Stepwise mutation of a nanobody against a FecR domain protein

The target was a FecR protein domain-containing protein from Bacillales.

Target sequence: MAKLSKSGAFHFTTSGTKALFVVPKGVDGTIAISNNSNKAFVLLLNGAITISVKPYTIARIGTLSGGFSTRVAIRTRGAVNGAFIFQQT

Starting nanobody, numbered sequentially rather than by an antibody scheme: QVQLVESGGGLVQPGGSLRLSCVASGFTSSIYGNNWFRQAPGKEREFVAGVYGPGGVTYYADSVKGRFTVSRDDAKNTVYLQMNSLKPEDTGVYYCKRWDQDLLKFLWGQGTQVTVSS

Predicted complex (target, then binder):
């Protein structure tokens, strides 16, 4: 019974929607995402805007899965960098 | 203390309808995700339907598609499950599970019994 964990760093130089990872269906968990840049970005879950991650902050959000997977992405306004950790609960 | 409270369960005949509610008692933040699950005696809890994100994207188990509708009223911090064309196979305790963005934690309700029997 291993719980899923994923992490990654990102560095994007252009504006737009940038995919990070996918949470498999049937998996609930939390995302911690850091913004190590001077521009905010928003977090998208399955294309829907959820939270804004302000410059130099860490934000957290839970994912609820059931009969679907959750595509996790950010929408950027110029260059941003940071990291994420996903942990299954 | 914030609690999720399910209500609206009951005994109905096959083909009948029920509307379940899941409301947060106390103060809570916006709803980012809310799943409905059900559990029949002797069976594992199974996903029924969910609504996610501020845009309200919905998902359904194959066994309930076309019969059940999930919706929400963000102003009331309430999620609904409209159940139409009920079958004996829909019998079980219905639970809601929510992510609370202010508390940064998952919350479960205590459940509401739905019994479909003639």
């Amino acid at each position: 019974m291993a719980k899923l964990s994923k992490s990654g760093a990102f560095h994007f130089t252009t504006s737009g929607t940038k995919a990070l990872f996918v949470v498999p269906k049937g998996v609930d968990g939390t995302i911690a995402i850091s913004n190590n840049s001077n521009k905010a970005f928003v977090l998208l879950l399955n294309g829907a805007i959820t939270i804004s991650v302000k410059p130099y902050t860490i934000a957290r959000i839970g994912t609820l899965s059931g009969g679907f997977s959750t595509r996790v992405a950010i929408r950027t306004r110029g260059a941003v960098n940071g990291a994420f950790i996903f942990q299954q609960t | 203390q914030v609690q999720l409270v399910e209500s609206g369960g009951g005994l109905v005949q096959p083909g009948g309808s029920l509307r379940l509610s899941c409301v947060a008692s106390g103060f809570t933040s916006s709803i980012y995700g809310n799943n409905w699950f059900r559990q029949a005696p002797g069976k594992e809890r199974e996903f029924v339907a969910g609504v996610y994100g501020p845009g309200g994207v919905t998902y359904y188990a194959d066994s309930v598609k076309g019969r059940f509708t999930v919706s929400r009223d963000d102003a009331k911090n309430t999620v609904y499950l409209q159940m139409n064309s009920l079958k004996p196979e829909d019998t079980g305790v219905y639970y809601c599970k929510r992510w609370d963005q202010d508390l940064l934690k998952f919350l479960w309700g205590q459940g509401t019994q739905v019994t479909v029997s003639s």

All structures and changes in binding described here were computed, not measured.

Step 1. When G33V and Y52F were introduced into the binder, predicted binding weakened sharply. Gly33 in CDR1 had grazed the target's Leu64, and Tyr52 in CDR2 had packed against it. The mutant could not be placed reliably on the target, and the pairing left each mutation's share unclear.

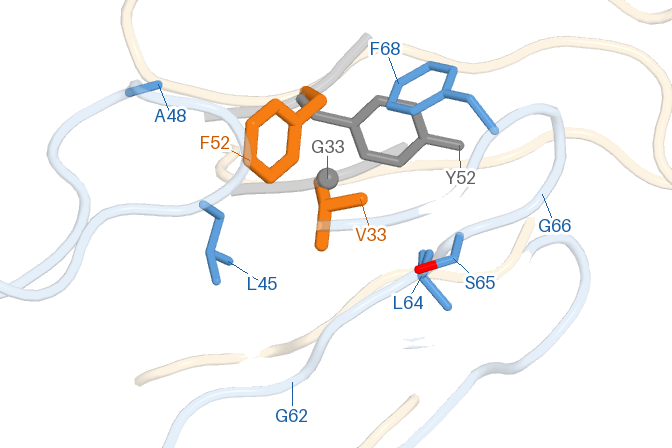
G33V and Y52F near target Leu45, Leu64 and Phe68, with old side chains gray, new ones orange and target residues blue. Each close-up shows one of several predicted models, with close polar atoms joined by dashes; the text counts only contacts that most of the models share.

Step 2. The predicted effect of Y52F alone was strongly negative, again leaving no dependable binding mode. Phenylalanine lacks only tyrosine's hydroxyl, so that group seemed important, although Tyr52's packing on target Leu64 did not reveal why.

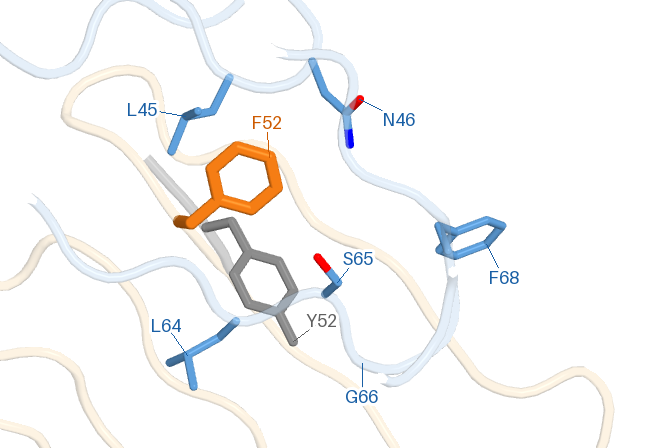
Y52F near target Asn46, Leu64 and Phe68.

Step 3. F106G, in CDR3, probably impaired binding severely. Phe106 had rested on target Gly29, Gly62, Thr63, Leu64 and Thr89, and without it no convincing complex emerged. Glycine presumably left that broad patch uncovered and may also have loosened the loop.

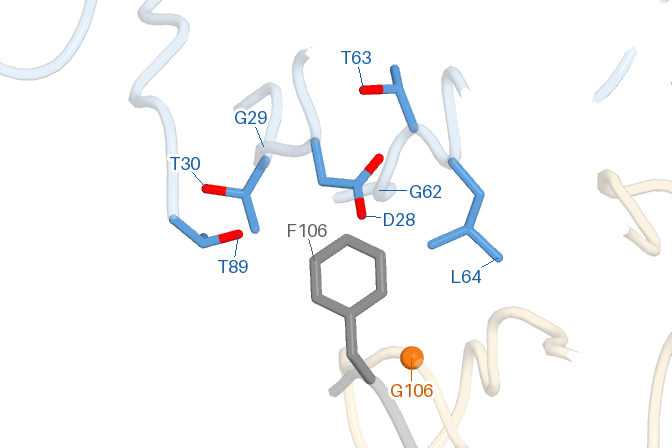
F106G with target Gly29, Gly62, Thr63, Leu64 and Thr89.

Step 4. Applied to the working design, Y59F was predicted to be about binding-neutral and was not kept. In CDR2, Tyr59 had hydrogen-bonded to target Asn46 and packed on Phe68, whereas phenylalanine packed on both. Binder Pro54 also lost touch with target Ile49. This hydroxyl, unlike that of Tyr52, seemed dispensable.

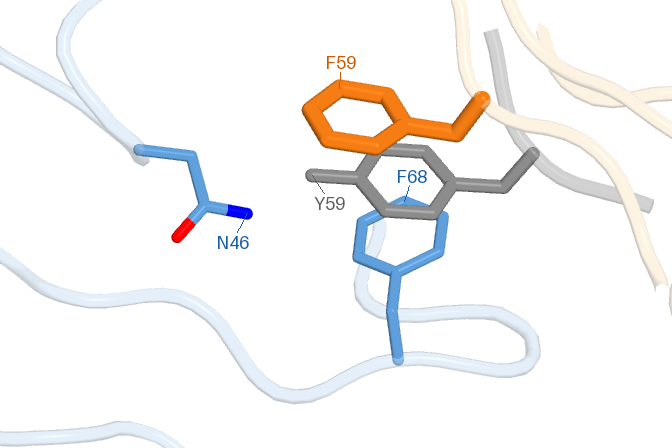
Y59F beside target Asn46 and Phe68.

Step 5. Y59L with L104E made modelled binding much weaker, and the binder's placement became uncertain. The pair removed the ring lying against target Phe68 and put a charge where CDR3's Leu104 had packed on target Arg60. Either could have been responsible.

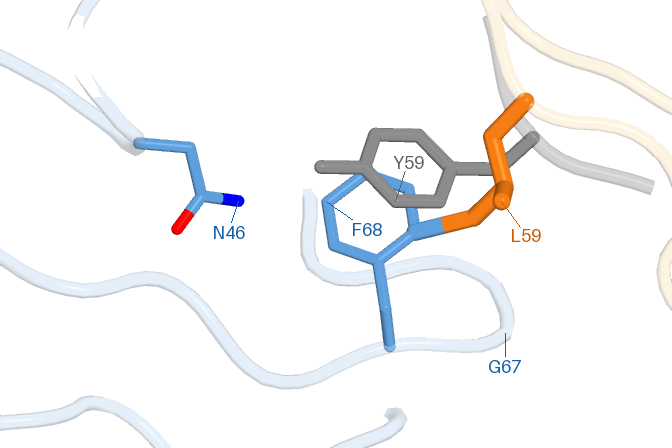
Y59L beside target Asn46, Gly67 and Phe68.

Step 6. Taken together, S29F and F106Y appeared to favor binding in the model, and both entered the working design. Position 29 in CDR1 made no lasting contact before or after. Tyr106 still packed on target Gly62, Thr63 and Leu64, exchanged packing on Gly29 and Thr89 for Asp28, and hydrogen-bonded to the backbone of Gly29 and Thr63. Binder Tyr32 gained packing on target Leu45 and Leu64 and a bond to the Gly62 backbone, while binder Pro54 lost its packing. A ring that also satisfies exposed backbone was a plausible benefit, but neither mutation was tested alone.

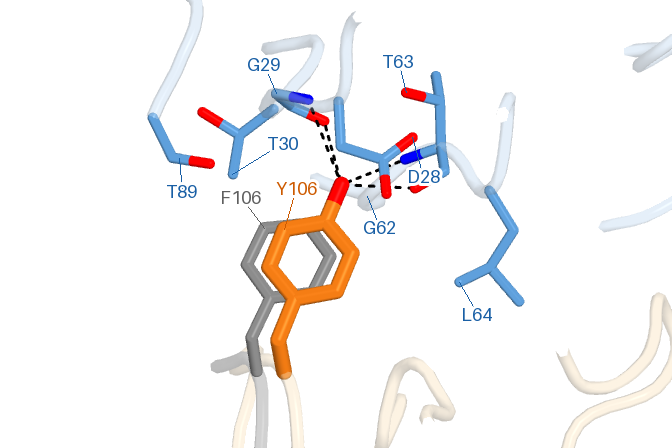
F106Y with target Asp28, Gly29, Gly62, Thr63 and Leu64.

Step 7. When Y52S was introduced, predicted binding weakened. Tyr52 by now packed on target Leu64 and Phe68, whereas serine only brushed Phe68. A hydroxyl on a short side chain was apparently no substitute for one carried on a ring.

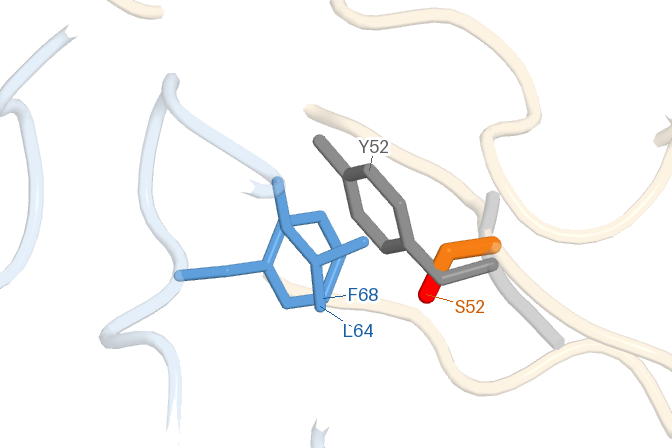
Y52S beside target Leu64 and Phe68.

Step 8. The computed effect of L104D on binding was negative. Aspartate replaced leucine's packing on target Arg60 with a salt bridge, and binder Tyr32 and Asn35 gained contacts with target Thr63 and Leu64, respectively. The ion pair may not have repaid the lost nonpolar contact and the cost of stripping water from the charges.

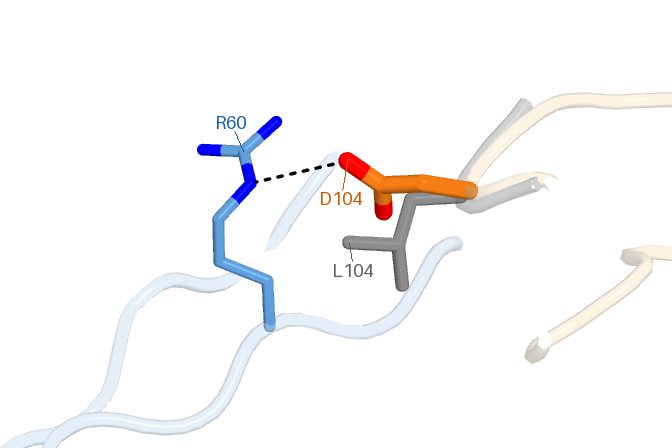
L104D beside target Arg60.

Step 9. Y52F with Y106L probably impaired binding greatly, as no trustworthy complex was modelled. Leucine could supply neither the ring nor the hydroxyl with which Tyr106 had met the target around Gly29 and Thr63. Y52F had already been damaging alone, however, so the cost of Y106L remained unknown.

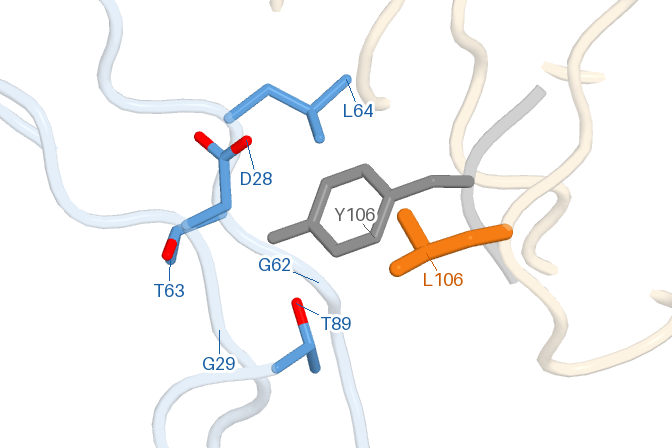
Y106L with target Asp28, Gly29, Thr63 and Leu64.

Step 10. Applied to the working design, V57R was predicted to favor binding and was carried forward. Neither valine nor arginine at this CDR2 position touched the target consistently. Elsewhere, binder Asn35 gained packing and a backbone hydrogen bond at target Leu64, and Tyr52 reached target Leu45. The benefit may have been indirect, though Asn35 had made the same gains in step 8 without an overall improvement.

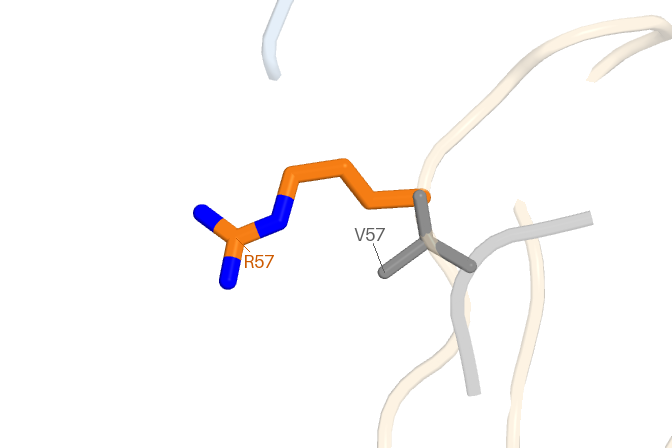
V57R, with no target residue close enough to be drawn.

Step 11. W99L, in CDR3, made predicted binding far weaker. Tryptophan had spanned target Thr30, Ile61 and Gly62, while leucine sat over Gly62, Thr63 and Leu64. Other CDR3 residues picked up contacts, but binder Tyr32 and Asn35 lost their hydrogen bonds to the target backbone. The broad indole probably covered these strands in a way leucine could not.

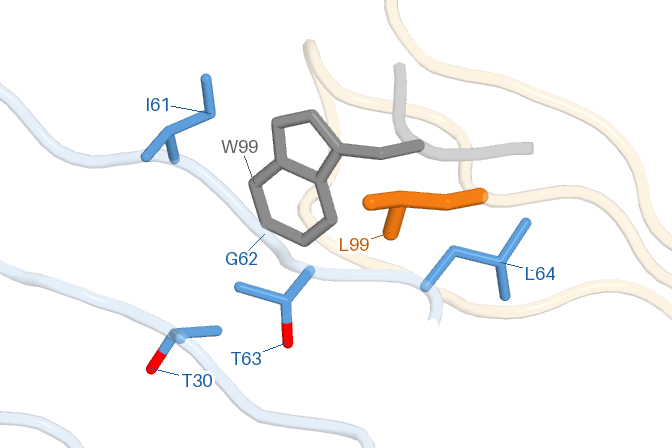
W99L with target Thr30, Ile61, Gly62, Thr63 and Leu64.

Step 12. Taken on its own, G56R appeared to disfavor binding in the model. Gly56 in CDR2 had lightly touched target Ala48, and arginine found no stable partner. The binder shifted, gaining contacts with target Thr30, Ile51 and Ser65 but losing the backbone bonds made by Tyr32 and Asn35. Glycine's flexibility may have helped shape the loop.

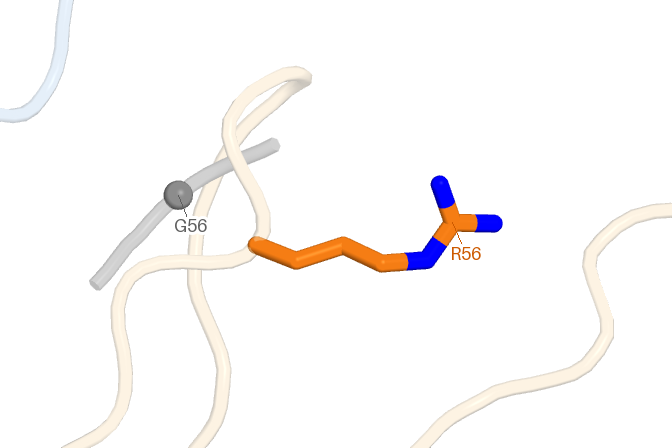
G56R, with the old binder laid onto the new pose and no target residue near enough to draw.

Step 13. When G33S and G53L were introduced, predicted binding fell steeply. Ser33 packed on target Leu64, which glycine had only skimmed, while position 53 in CDR2 traded a faint contact with target Ala48 for one with Ile49. Binder Tyr32 lost its bond to target Gly62, and Tyr52 its bond and packing at target Thr70. Added bulk at either site may have displaced these tyrosines.

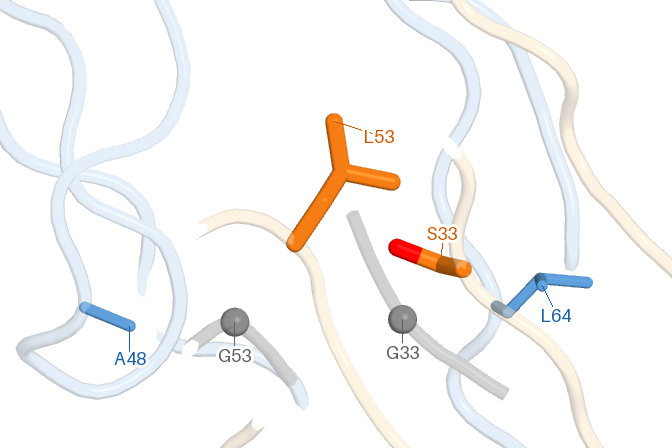
G53L and G33S near target Ala48 and Leu64.

Step 14. The modelled effect of G50F was strongly negative. Gly50 in CDR2 had scarcely reached target Phe68, and the new ring packed on both Phe68 and Leu64. Yet binder Tyr32, Asn35 and Tyr52 lost packing on target Thr50, Leu64 and Leu45, respectively, with the tyrosines finding other partners. The ring seemed to crowd an already fitted surface.

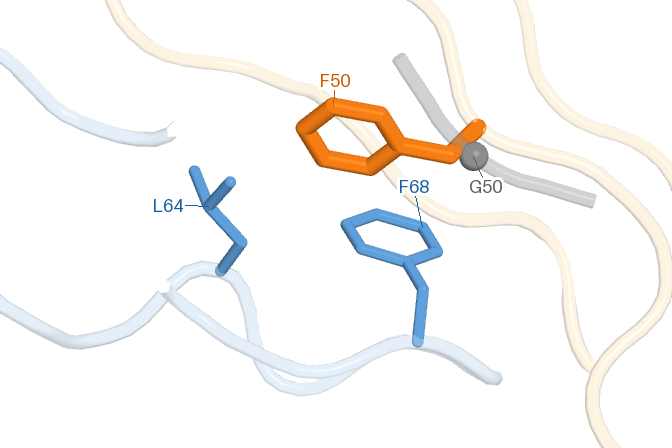
G50F against target Leu64 and Phe68.

Step 15. R98G with W99L probably impaired binding badly. Position 98 in CDR3 stayed in marginal contact with target Leu64, and Leu99 retained only target Gly62 among tryptophan's partners. Binder Ile31 and Gln101 gained contacts, but Asn35 lost its backbone bond. The result resembled W99L alone, so R98G offered no evident rescue.

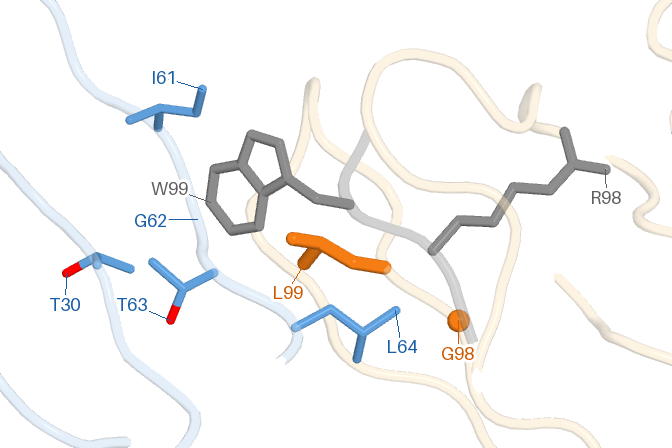
W99L and R98G with target Thr30, Ile61, Gly62 and Leu64.

Step 16. Applied to the working design, N34H with Y52F was predicted to disfavor binding. Position 34 in CDR1 remained at the fringe of target Leu64. Tyr52 had by now been hydrogen-bonded to target Thr70 and the Leu64 backbone. Phenylalanine kept packing on Leu45, Asn46 and Phe68 but lost both bonded partners, and binder Asn35 lost its bond too. This suggested an anchoring role for the hydroxyl, consistent with step 2, although N34H may have contributed.

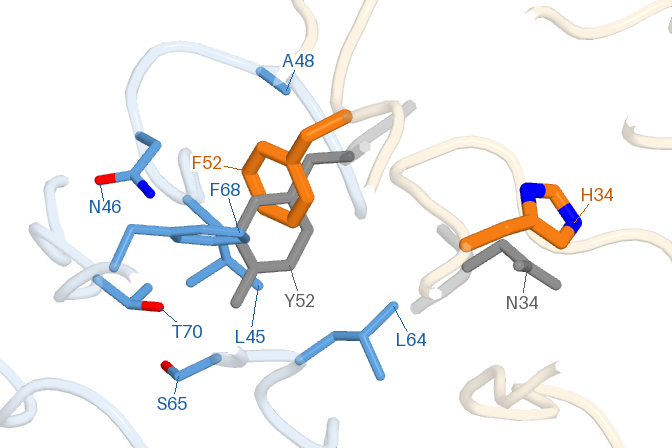
Y52F and N34H near target Leu45, Asn46, Leu64, Phe68 and Thr70.

Step 17. Y106D made computed binding much weaker, with no credible placement of the binder. Aspartate removed the ring that had covered target Gly62, Thr63 and Leu64, and brought a negative charge near target Asp28. Both lost packing and repulsion were plausible causes.

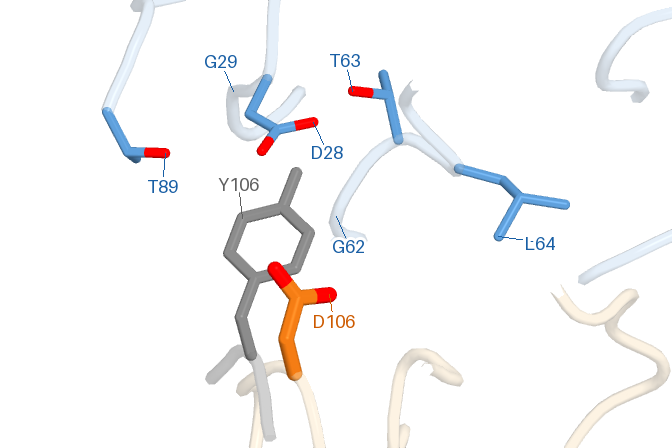
Y106D with target Asp28, Gly29, Thr63 and Leu64.

Step 18. Taken together, Y32R and Y59E appeared to disfavor binding in the model. In CDR1, Arg32 kept packing on target Leu45, Ile61 and Leu64 but lost Thr50 and the Gly62 backbone bond. Glu59 still touched target Phe68 but no longer bonded to Asn46, and binder Asn35, Phe47 and Tyr52 also lost contacts. Charges probably suited these largely nonpolar patches poorly, though the two effects could not be separated.

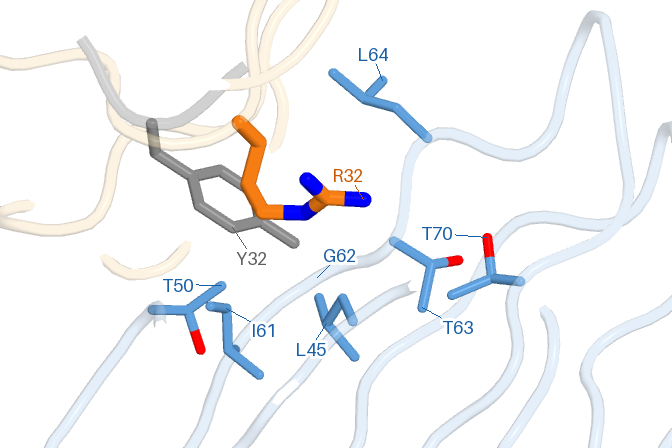
Y32R with target Leu45, Thr50, Ile61, Gly62 and Leu64.

The best design overall came from step 10 and carried S29F, V57R and F106Y. It had a confidently modelled interface and was predicted to bind far better than the starting nanobody.

Final sequence: QVQLVESGGGLVQPGGSLRLSCVASGFTFSIYGNNWFRQAPGKEREFVAGVYGPGGRTYYADSVKGRFTVSRDDAKNTVYLQMNSLKPEDTGVYYCKRWDQDLLKYLWGQGTQVTVSS

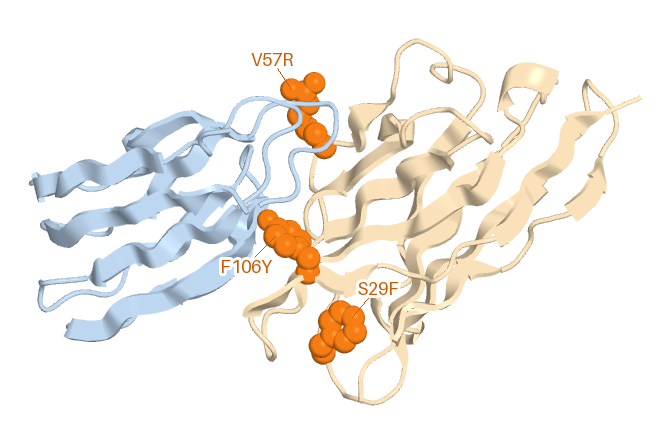
The final complex, with the target pale blue, the binder pale orange and side chains that differ from the start as orange spheres.

The predictions favored a binder that covered the target from Arg60 to Leu64 with large side chains while hydrogen-bonding to its backbone. The clearest preferences were for tyrosine at binder position 52, with both ring and hydroxyl, tryptophan at 99 and an aromatic residue at 106, where tyrosine accompanied the best result. Binder Tyr32 and Asn35 added backbone bonds, framework Phe47 packed on target Gly66 to Phe68, and Lys97 paired with target Asp28, though none was changed alone. Position 59 accepted either tyrosine or phenylalanine, and leucine was preferred to aspartate at 104. Arginine at 57 helped without a steady contact of its own.

The predictions argued against shrinking the central aromatic residues, placing acids at 104 or 106, or enlarging binder Gly50 or Gly56, and more tentatively Gly33 or Gly53. A new salt bridge or extra packing was not favored when it came at the expense of the existing fit.